Designing a nanobody against a Rhodobacterales DUF465 protein

The target is a small DUF465 domain-containing protein from Rhodobacterales. Its site consists of two helical stretches and the loop between them, and offers a mixture of charged, polar and hydrophobic side chains.

Target sequence: MLVDDKKRKMDRTAVLQVELATMRQQHRDLDMAIDAIHETANPDMLTLQRLKRQKLAIKDEISRLEDEITPDIIA

Starting nanobody: QVQLQESGGGLVQAGDSLRLSCAASGRTSGIQLMGWFRQAPGKEREFVAASSSLTIYADSVKGRFTISRNNAKNTVYLQMNSLKPEDTAVYYCVAVVDRSDGSGSGRRYKYYWGQGTQVTVSS

In silico complex, binder last:
Amino acid sequence: MLVDDKKRKMDRTAVLQVELATMRQQHRDLDMAIDAIHETANPDMLTLQRLKRQKLAIKDEISRLEDEITPDIIA
Amino acid sequence: QVQLQESGGGLVQAGDSLRLSCAASGRTSGIQLMGWFRQAPGKEREFVAASSSLTIYADSVKGRFTISRNNAKNTVYLQMNSLKPEDTAVYYCVAVVDRSDGSGSGRRYKYYWGQGTQVTVSS
């Protein structure tokens, strides 16, 4: 198999980084909505529980994408 | 630093449609999410819908209400179809800015609210 592995690896990592950024934004947006609902005195618990479940599912996908990427962990 | 102005409210009959608008002005570049809450007489304010990188609805309005956003105009809309008397409420626009305030308080988000627009649905 004759492939430019360096270029292909960069292209795949770039795609994964875009997907990761998208999911992080969705997670943040759900967090914002959940927080706003909690600001009410008697929040709609059905909606709140559904959004929290969705947030957890997105967090799991973020973790899976992070594991697929070899991250630079230097802070 | 964000001002919100709702419009489009009114008196309608059950089964009718209404379209609400909310225009944002001021420092709008930081707005990450716009949406709607409503408050019926004698009840607490409740979530209706939000628009950002995804669209979120309360279960009570799914299938009947549609939220949309025109980023160029910094405006969010709520199309309300098949209106019911229980949809009667003051509808408030909200805009959310993600702010890292560094205070350690845990509150990361800044909320801006409109003055509200009355929707009344008669049977």
């Amino acid at each position: 198999m004759l492939v430019d592995d360096k270029k292909r690896k960069m292209d795949r990592t770039a795609v994964l980084q875009v997907e990761l950024a998208t999911m992080r934004q969705q997670h943040r947006d759900l967090d914002m909505a959940i927080d706003a609902i909690h600001e009410t005195a008697n929040p709609d618990m059905l909606t709140l529980q559904r959004l929290k479940r969705q947030k957890l599912a997105i967090k799991d996908e973020i973790s899976r994408l992070e594991d697929e990427i070899t991250p630079d962990i230097i802070a | 630093q964000v001002q919100l102005q709702e419009s489009g409210g009114g008196l309608v009959q059950a089964g009718d449609s209404l379209r609400l608008s909310c225009a944002a002005s001021g420092r709008t570049s930081g707005i990450q999410l716009m949406g709607w809450f409503r408050q019926a007489p004698g009840k607490e304010r409740e979530f209706v819908a939000a628009s950002s990188s995804l669209t979120i609805y309360a279960d009570s309005v799914k299938g009947r209400f549609t939220i949309s956003r025109n980023n160029a105009k910094n405006t969010v809309y709520l199309q309300m179809n098949s209106l019911k008397p229980e949809d009667t409420a003051v509808y408030y626009c909200v805009a959310v800015v993600d702010r890292s305030d560094g205070s350690g308080s845990g509150r990361r988000y800044k909320y801006y609210w409109g003055q509200g627009t009355q929707v009344t649905v008669s049977s």

All structures and outcomes here are computed rather than measured, and each effect rests on a model's assessment of the interface. Residues are numbered sequentially along each chain, not by an antibody scheme. Every change is in the binder and is made on the running best, which at first is the starting nanobody.

1. Should the CDR3 mutant Y109A, Y111W be considered a gain-of-binding variant? No, it is predicted to lose binding and is discarded. Binder Y109 hydrogen-bonds to target D31 and rests against M32 and D35, while binder Y111 hydrogen-bonds to target D35 and touches A36. The mutant cannot be placed reliably on the target. Both hydroxyls are gone, which may matter beside these acids, but the two changes cannot be judged separately.

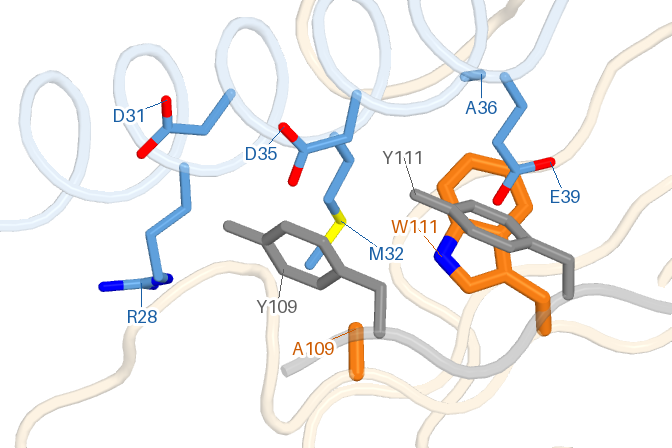
Y109A and Y111W near target D31, M32, D35 and A36, with old side chains gray, new ones orange and target residues blue. In every panel, a dashed line is a polar contact in that particular model; the text counts only contacts that most of the models share.

2. Is the Q32Y mutant, in CDR1, a poorer binder than the running best? Yes, it is predicted to be poorer and is dropped. Binder Q32 lies against target M32, and with tyrosine there the model finds no dependable arrangement. A rigid ring may be too bulky for this spot.

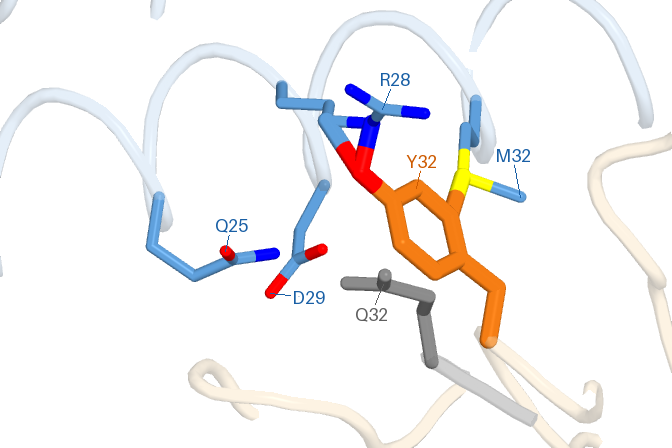
Q32Y near target D29 and M32.

3. Will L33Y, S53Y, D59N and D98E let the binder engage the target more strongly? No, less strongly in the prediction, so none is kept. Binder L33 and D98 touch target M32. In CDR2, S53 hydrogen-bonds to target D29, and D59 makes a salt bridge with target R50 and a backbone hydrogen bond to T47. The mutant's placement is uncertain. Asparagine's lack of charge and the two bulky tyrosines are all plausible causes.

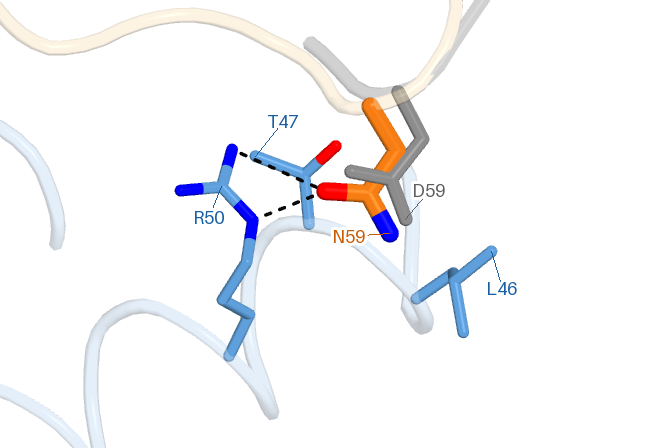
D59N near target L46, T47 and R50.

4. Do I56M in CDR2 and Y109R in CDR3 strengthen the binder's hold? Yes, they strengthen predicted binding, and this mutant becomes the running best. M56 keeps isoleucine's contacts with target L30 and L51 and also reaches A33. R109 still lies against target D31 and M32, but replaces tyrosine's hydrogen bond with salt bridges to D31 and D35. Binder Y111 loses its hydrogen bond to target D35. Fuller hydrophobic packing and charge pairing could each contribute to the gain.

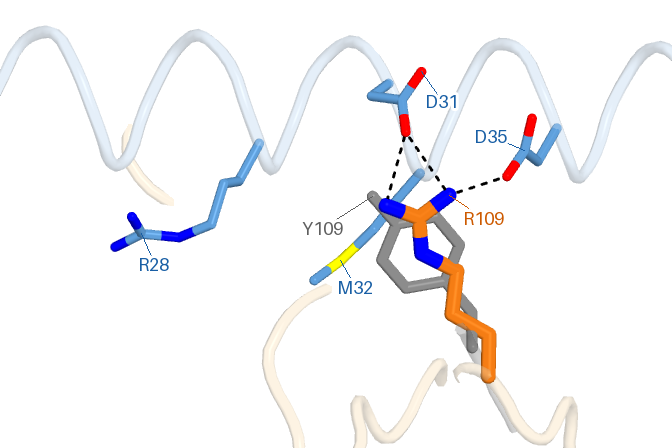
Y109R near target D31, M32 and D35.

5. Does the S53P, A58G, D59I, R108Y mutant count as a gain-of-binding variant? No, it is predicted to lose a great deal of binding and is set aside. Binder A58 only grazes target T47 and R50, and R108 has no consistent partner, whereas S53 and D59 make polar links to target D29 and R50. No trustworthy complex emerges. Proline lacks serine's hydroxyl and backbone NH, and isoleucine cannot form a salt bridge, making these the likelier culprits.

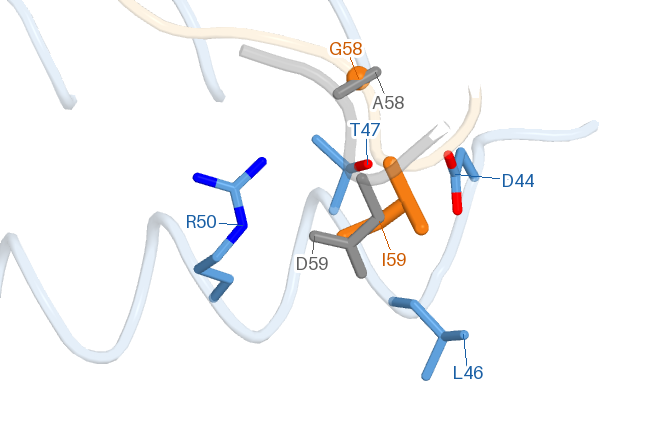
D59I and A58G near target L46, T47 and R50.

6. Is the CDR2 mutant Y57R a poorer binder than the running best? Yes, the model rates it poorer, and tyrosine stays. Binder Y57 hydrogen-bonds to target R50 through its backbone, which arginine could also do, so the contacts do not explain the result. The mutant has no well-defined position on the target; extra positive charge in the region of target R50 is one possible reason.

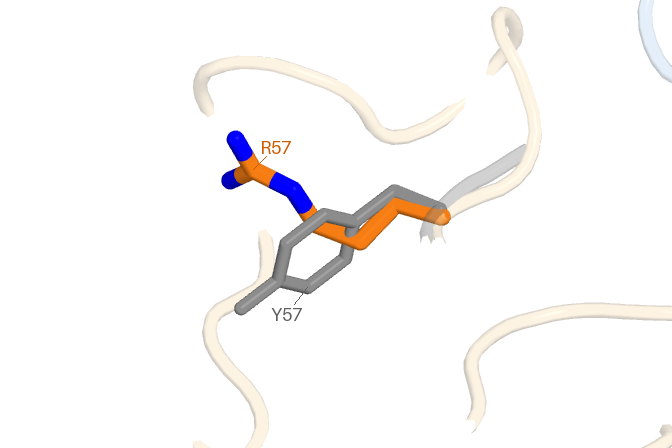
Y57R, with no target residue close enough to be drawn.

7. Will Y111K in CDR3 let the binder engage the target more strongly? Yes, far more strongly by prediction, and it becomes the running best. Lysine keeps tyrosine's contact with target A36 and adds a salt bridge to E39, although binder framework residue E44 no longer touches target N42. This lone change takes the credit, probably because a long, positive side chain complements the acidic face of the helix.

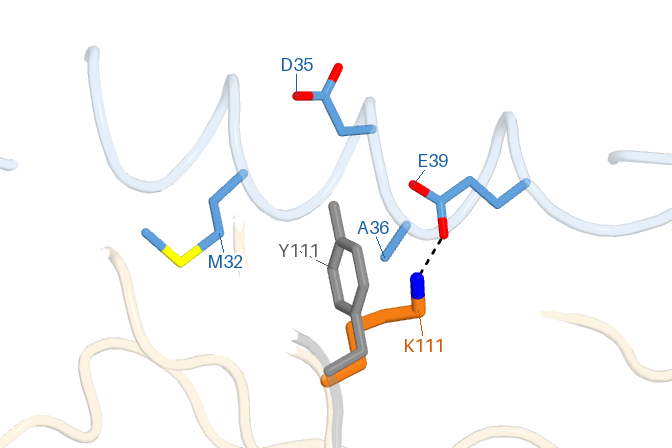
Y111K near target D35, A36 and E39.

8. Do S52E in CDR2 and K111Y in CDR3 tighten the binder's hold? No, predicted binding gets much weaker, and both are rejected. K111Y removes the lysine that pairs with target E39, while S52E puts an acid where serine hydrogen-bonds to target D29. The model cannot settle on a complex. It does for mutant 4, which differs only in having S52, so repulsion or crowding from the glutamate probably plays a part.

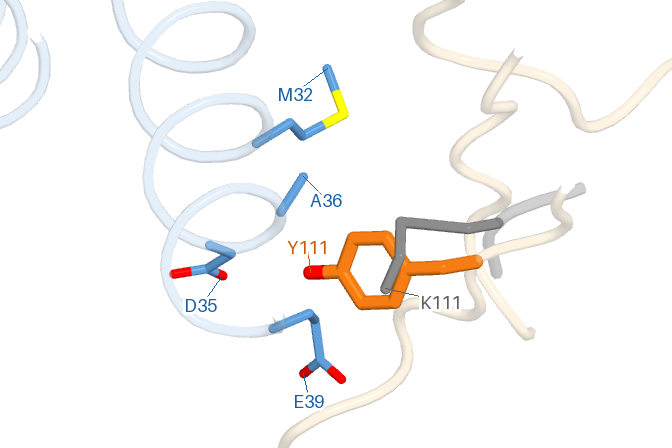
K111Y near target D35, A36 and E39.

9. Should the CDR2 mutant S53D, L54H be considered a gain-of-binding variant? No, a large loss is predicted, and the running best stands. Binder S53 touches target Q25 and hydrogen-bonds to Q26 and D29, while L54 rests on target Q26 and L30. The mutant lacks a reliable binding position. Aspartate may repel target D29, and histidine may suit L30 less well than leucine does.

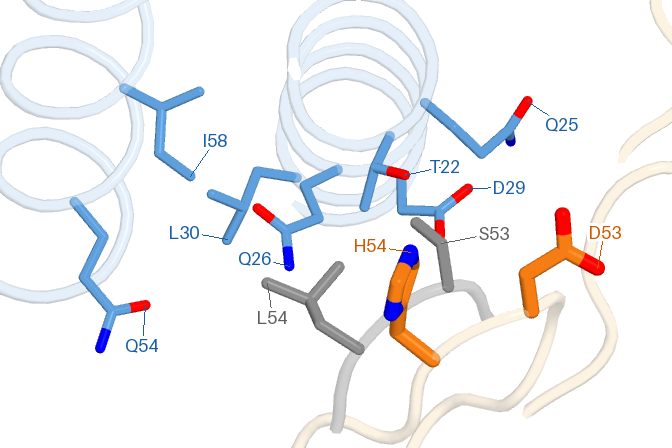
S53D and L54H near target Q25, Q26, D29 and L30.

10. Is the M56I, R109F mutant a poorer binder than the running best? Yes, it is predicted to be poorer and is not kept. I56 gives up target A33. F109 covers target D31, M32 and D35 but makes no salt bridges. Binder K111 gains a bridge to target D35 and D98 gains one to R28, while S53 loses its packing against target Q26. The new bridges apparently do not compensate, though the blame cannot be divided between the changes.

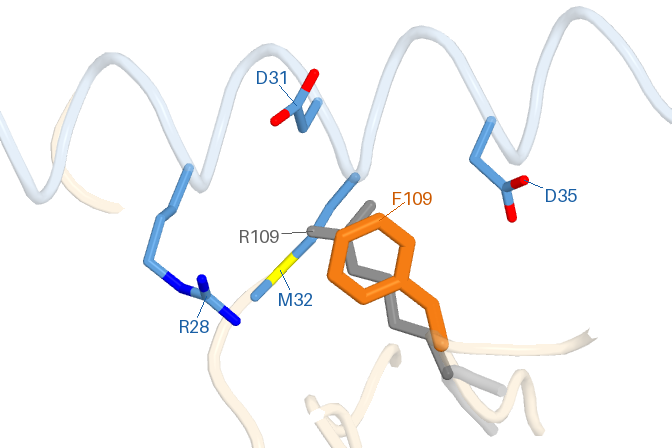
R109F near target D31, M32 and D35.

11. Will Q32G, S52A, Y57F and V96I let the binder engage the target more strongly? Yes, more strongly in the model, and all four enter the running best. G32 only brushes target D29 and M32, where glutamine leans on M32. A52 stays against target D29 without serine's hydrogen bond. F57 retains the backbone hydrogen bond to target R50, and I96 in CDR3 touches target M32 as valine does. These contacts offer no clear explanation, and no single change can be credited.

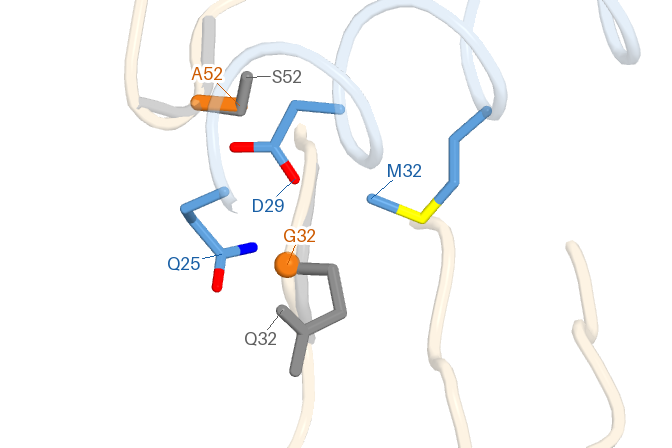
Q32G and S52A near target Q25, D29 and M32.

12. Do G32D, S53P, M56F and D59G strengthen how the binder holds the target? No, predicted binding falls sharply, and they are discarded. With no credible complex to inspect, several causes are possible. Binder D32 brings an acid near target D29, P53 cannot donate serine's hydrogen bonds, and G59 cannot pair with target R50. F56 also puts a stiff ring where flexible methionine fits against target L30, A33 and L51.

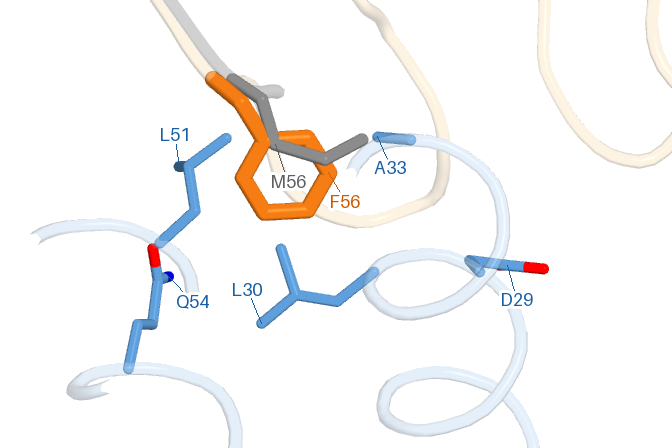
M56F near target L30, A33 and L51.

13. Is M56I, F57Y, R109Y, K111Y a gain-of-binding variant? No, it loses much of its predicted binding and is dropped. All four changes restore starting residues. I56 loses target A33, and Y57 keeps the backbone bond to target R50. Y109 hydrogen-bonds to target D31, and Y111 to target D35 and the backbone of A36, but the salt bridges from both positions disappear. Together with mutant 7, this suggests that neutral hydrogen bonds are a poor substitute for charge here.

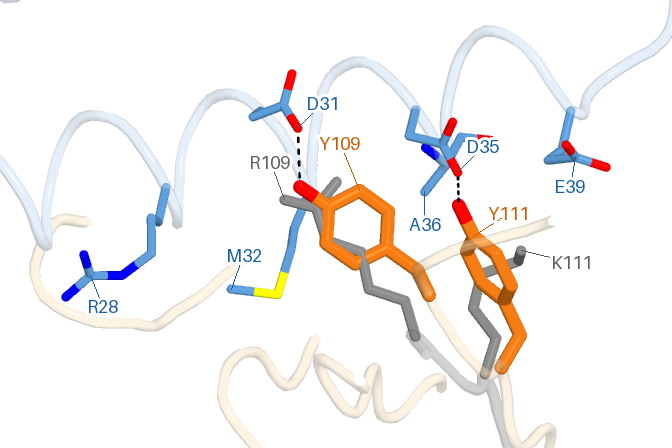
R109Y and K111Y near target D31, D35, A36 and E39.

14. Is the L54R, D59E mutant a poorer binder than the running best? Yes, it is computed to be poorer, so neither change stays. R54 keeps leucine's contacts with target Q26 and L30 and adds a hydrogen bond to target Q54. E59 preserves aspartate's links to target L46, T47 and R50. However, binder S53 loses its hydrogen bond to the backbone of target Q26. The longer side chains may shift CDR2, though the contacts explain little of the decline.

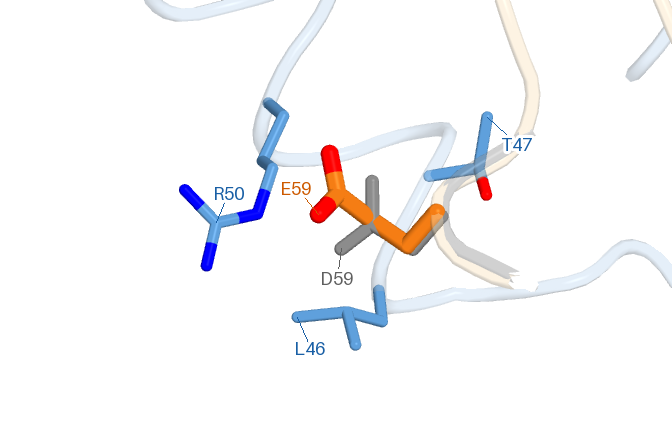
D59E near target L46, T47 and R50.

15. Will S53R and D59W let the binder engage the target more strongly? No, far less strongly according to the model, and both are rejected. R53 keeps contact with target Q25 and a backbone hydrogen bond to D29, but loses Q26 and serine's side-chain bond to D29. It forms no salt bridge, despite the nearby acid. W59 retains only the backbone bond to target T47, losing L46 and the bridge to R50. Both sites seem to need a precise fit that these large residues lack.

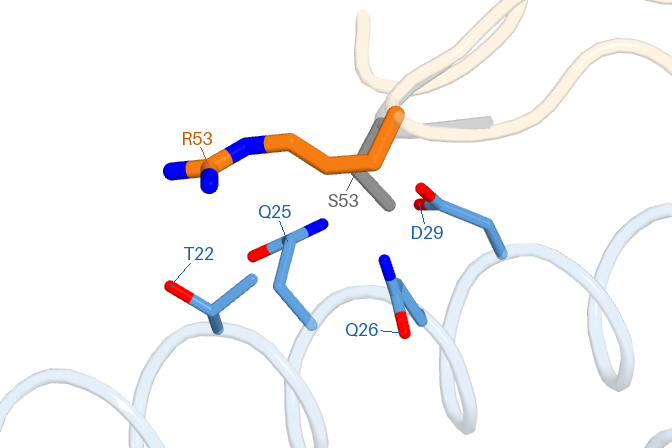
S53R near target Q25, Q26 and D29.

16. Do M56I, V97T, R109Y and K111Y strengthen the binder's hold? No, predicted binding gets much weaker, and the running best is unchanged. T97 in CDR3 just grazes target M32, where valine has no stable contact. I56 again misses target A33, and binder D59 loses touch with target L46. The tyrosines hydrogen-bond to target D31, D35 and A36 in place of the salt bridges. The resemblance to mutant 13 points to the shared changes at 56, 109 and 111.

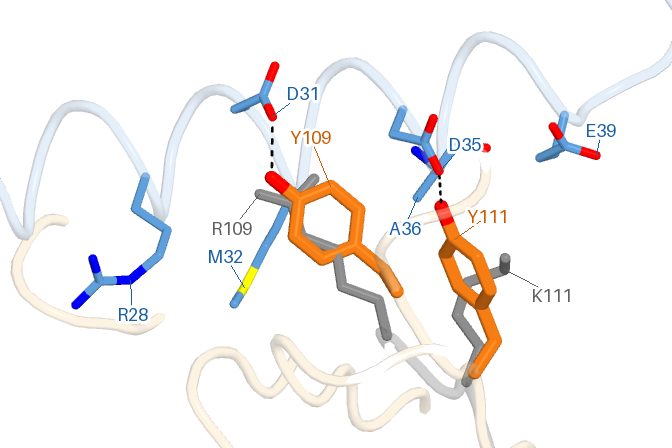
R109Y and K111Y near target D31, D35, A36 and E39.

The overall best is mutant 11, which carries Q32G, S52A, I56M, Y57F, V96I, Y109R and Y111K. It is predicted to bind far better than the starting nanobody, with a confidently modelled interface.

Final sequence: QVQLQESGGGLVQAGDSLRLSCAASGRTSGIGLMGWFRQAPGKEREFVAASASLTMFADSVKGRFTISRNNAKNTVYLQMNSLKPEDTAVYYCVAIVDRSDGSGSGRRRKKYWGQGTQVTVSS

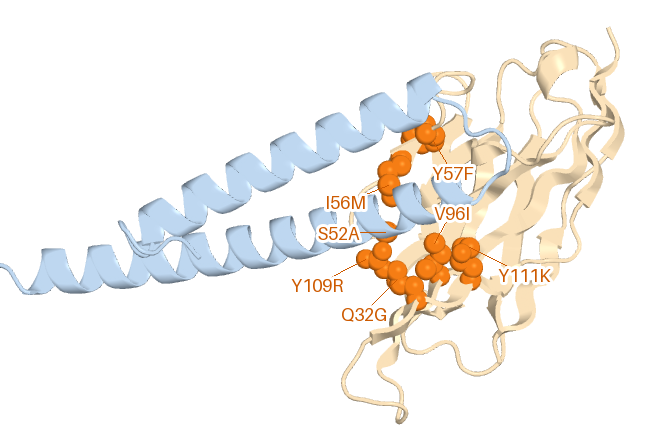
The whole final complex, with the target pale blue, the binder pale orange and side chains that differ from the start shown as orange spheres.

The predictions favor long, positive CDR3 side chains facing the target's acids: K111 for target E39, the best-supported single choice, and R109 for target D31 and D35. In CDR2 they favor a small hydrogen-bonding serine at 53 for target Q26 and D29, and aspartate at 59 for target R50, although these positions are only ever changed alongside others.

Hydrophobic side chains carry the rest of the modelled interface. Binder L54 and M56 cover target L30, with M56 also reaching A33 and L51. Binder L33 and I96 meet target M32, and framework residues F37 and F47 sit against target I37 and its surroundings. Small residues are accommodated at binder positions 32 and 52.

The predictions argue against tyrosine at 32, arginine at 57 and, less directly, acids near target D29 and proline or bulky residues at 53. They also disfavor designs that give up the charges at 59, 109 or 111, even when aromatic rings preserve some of the contact.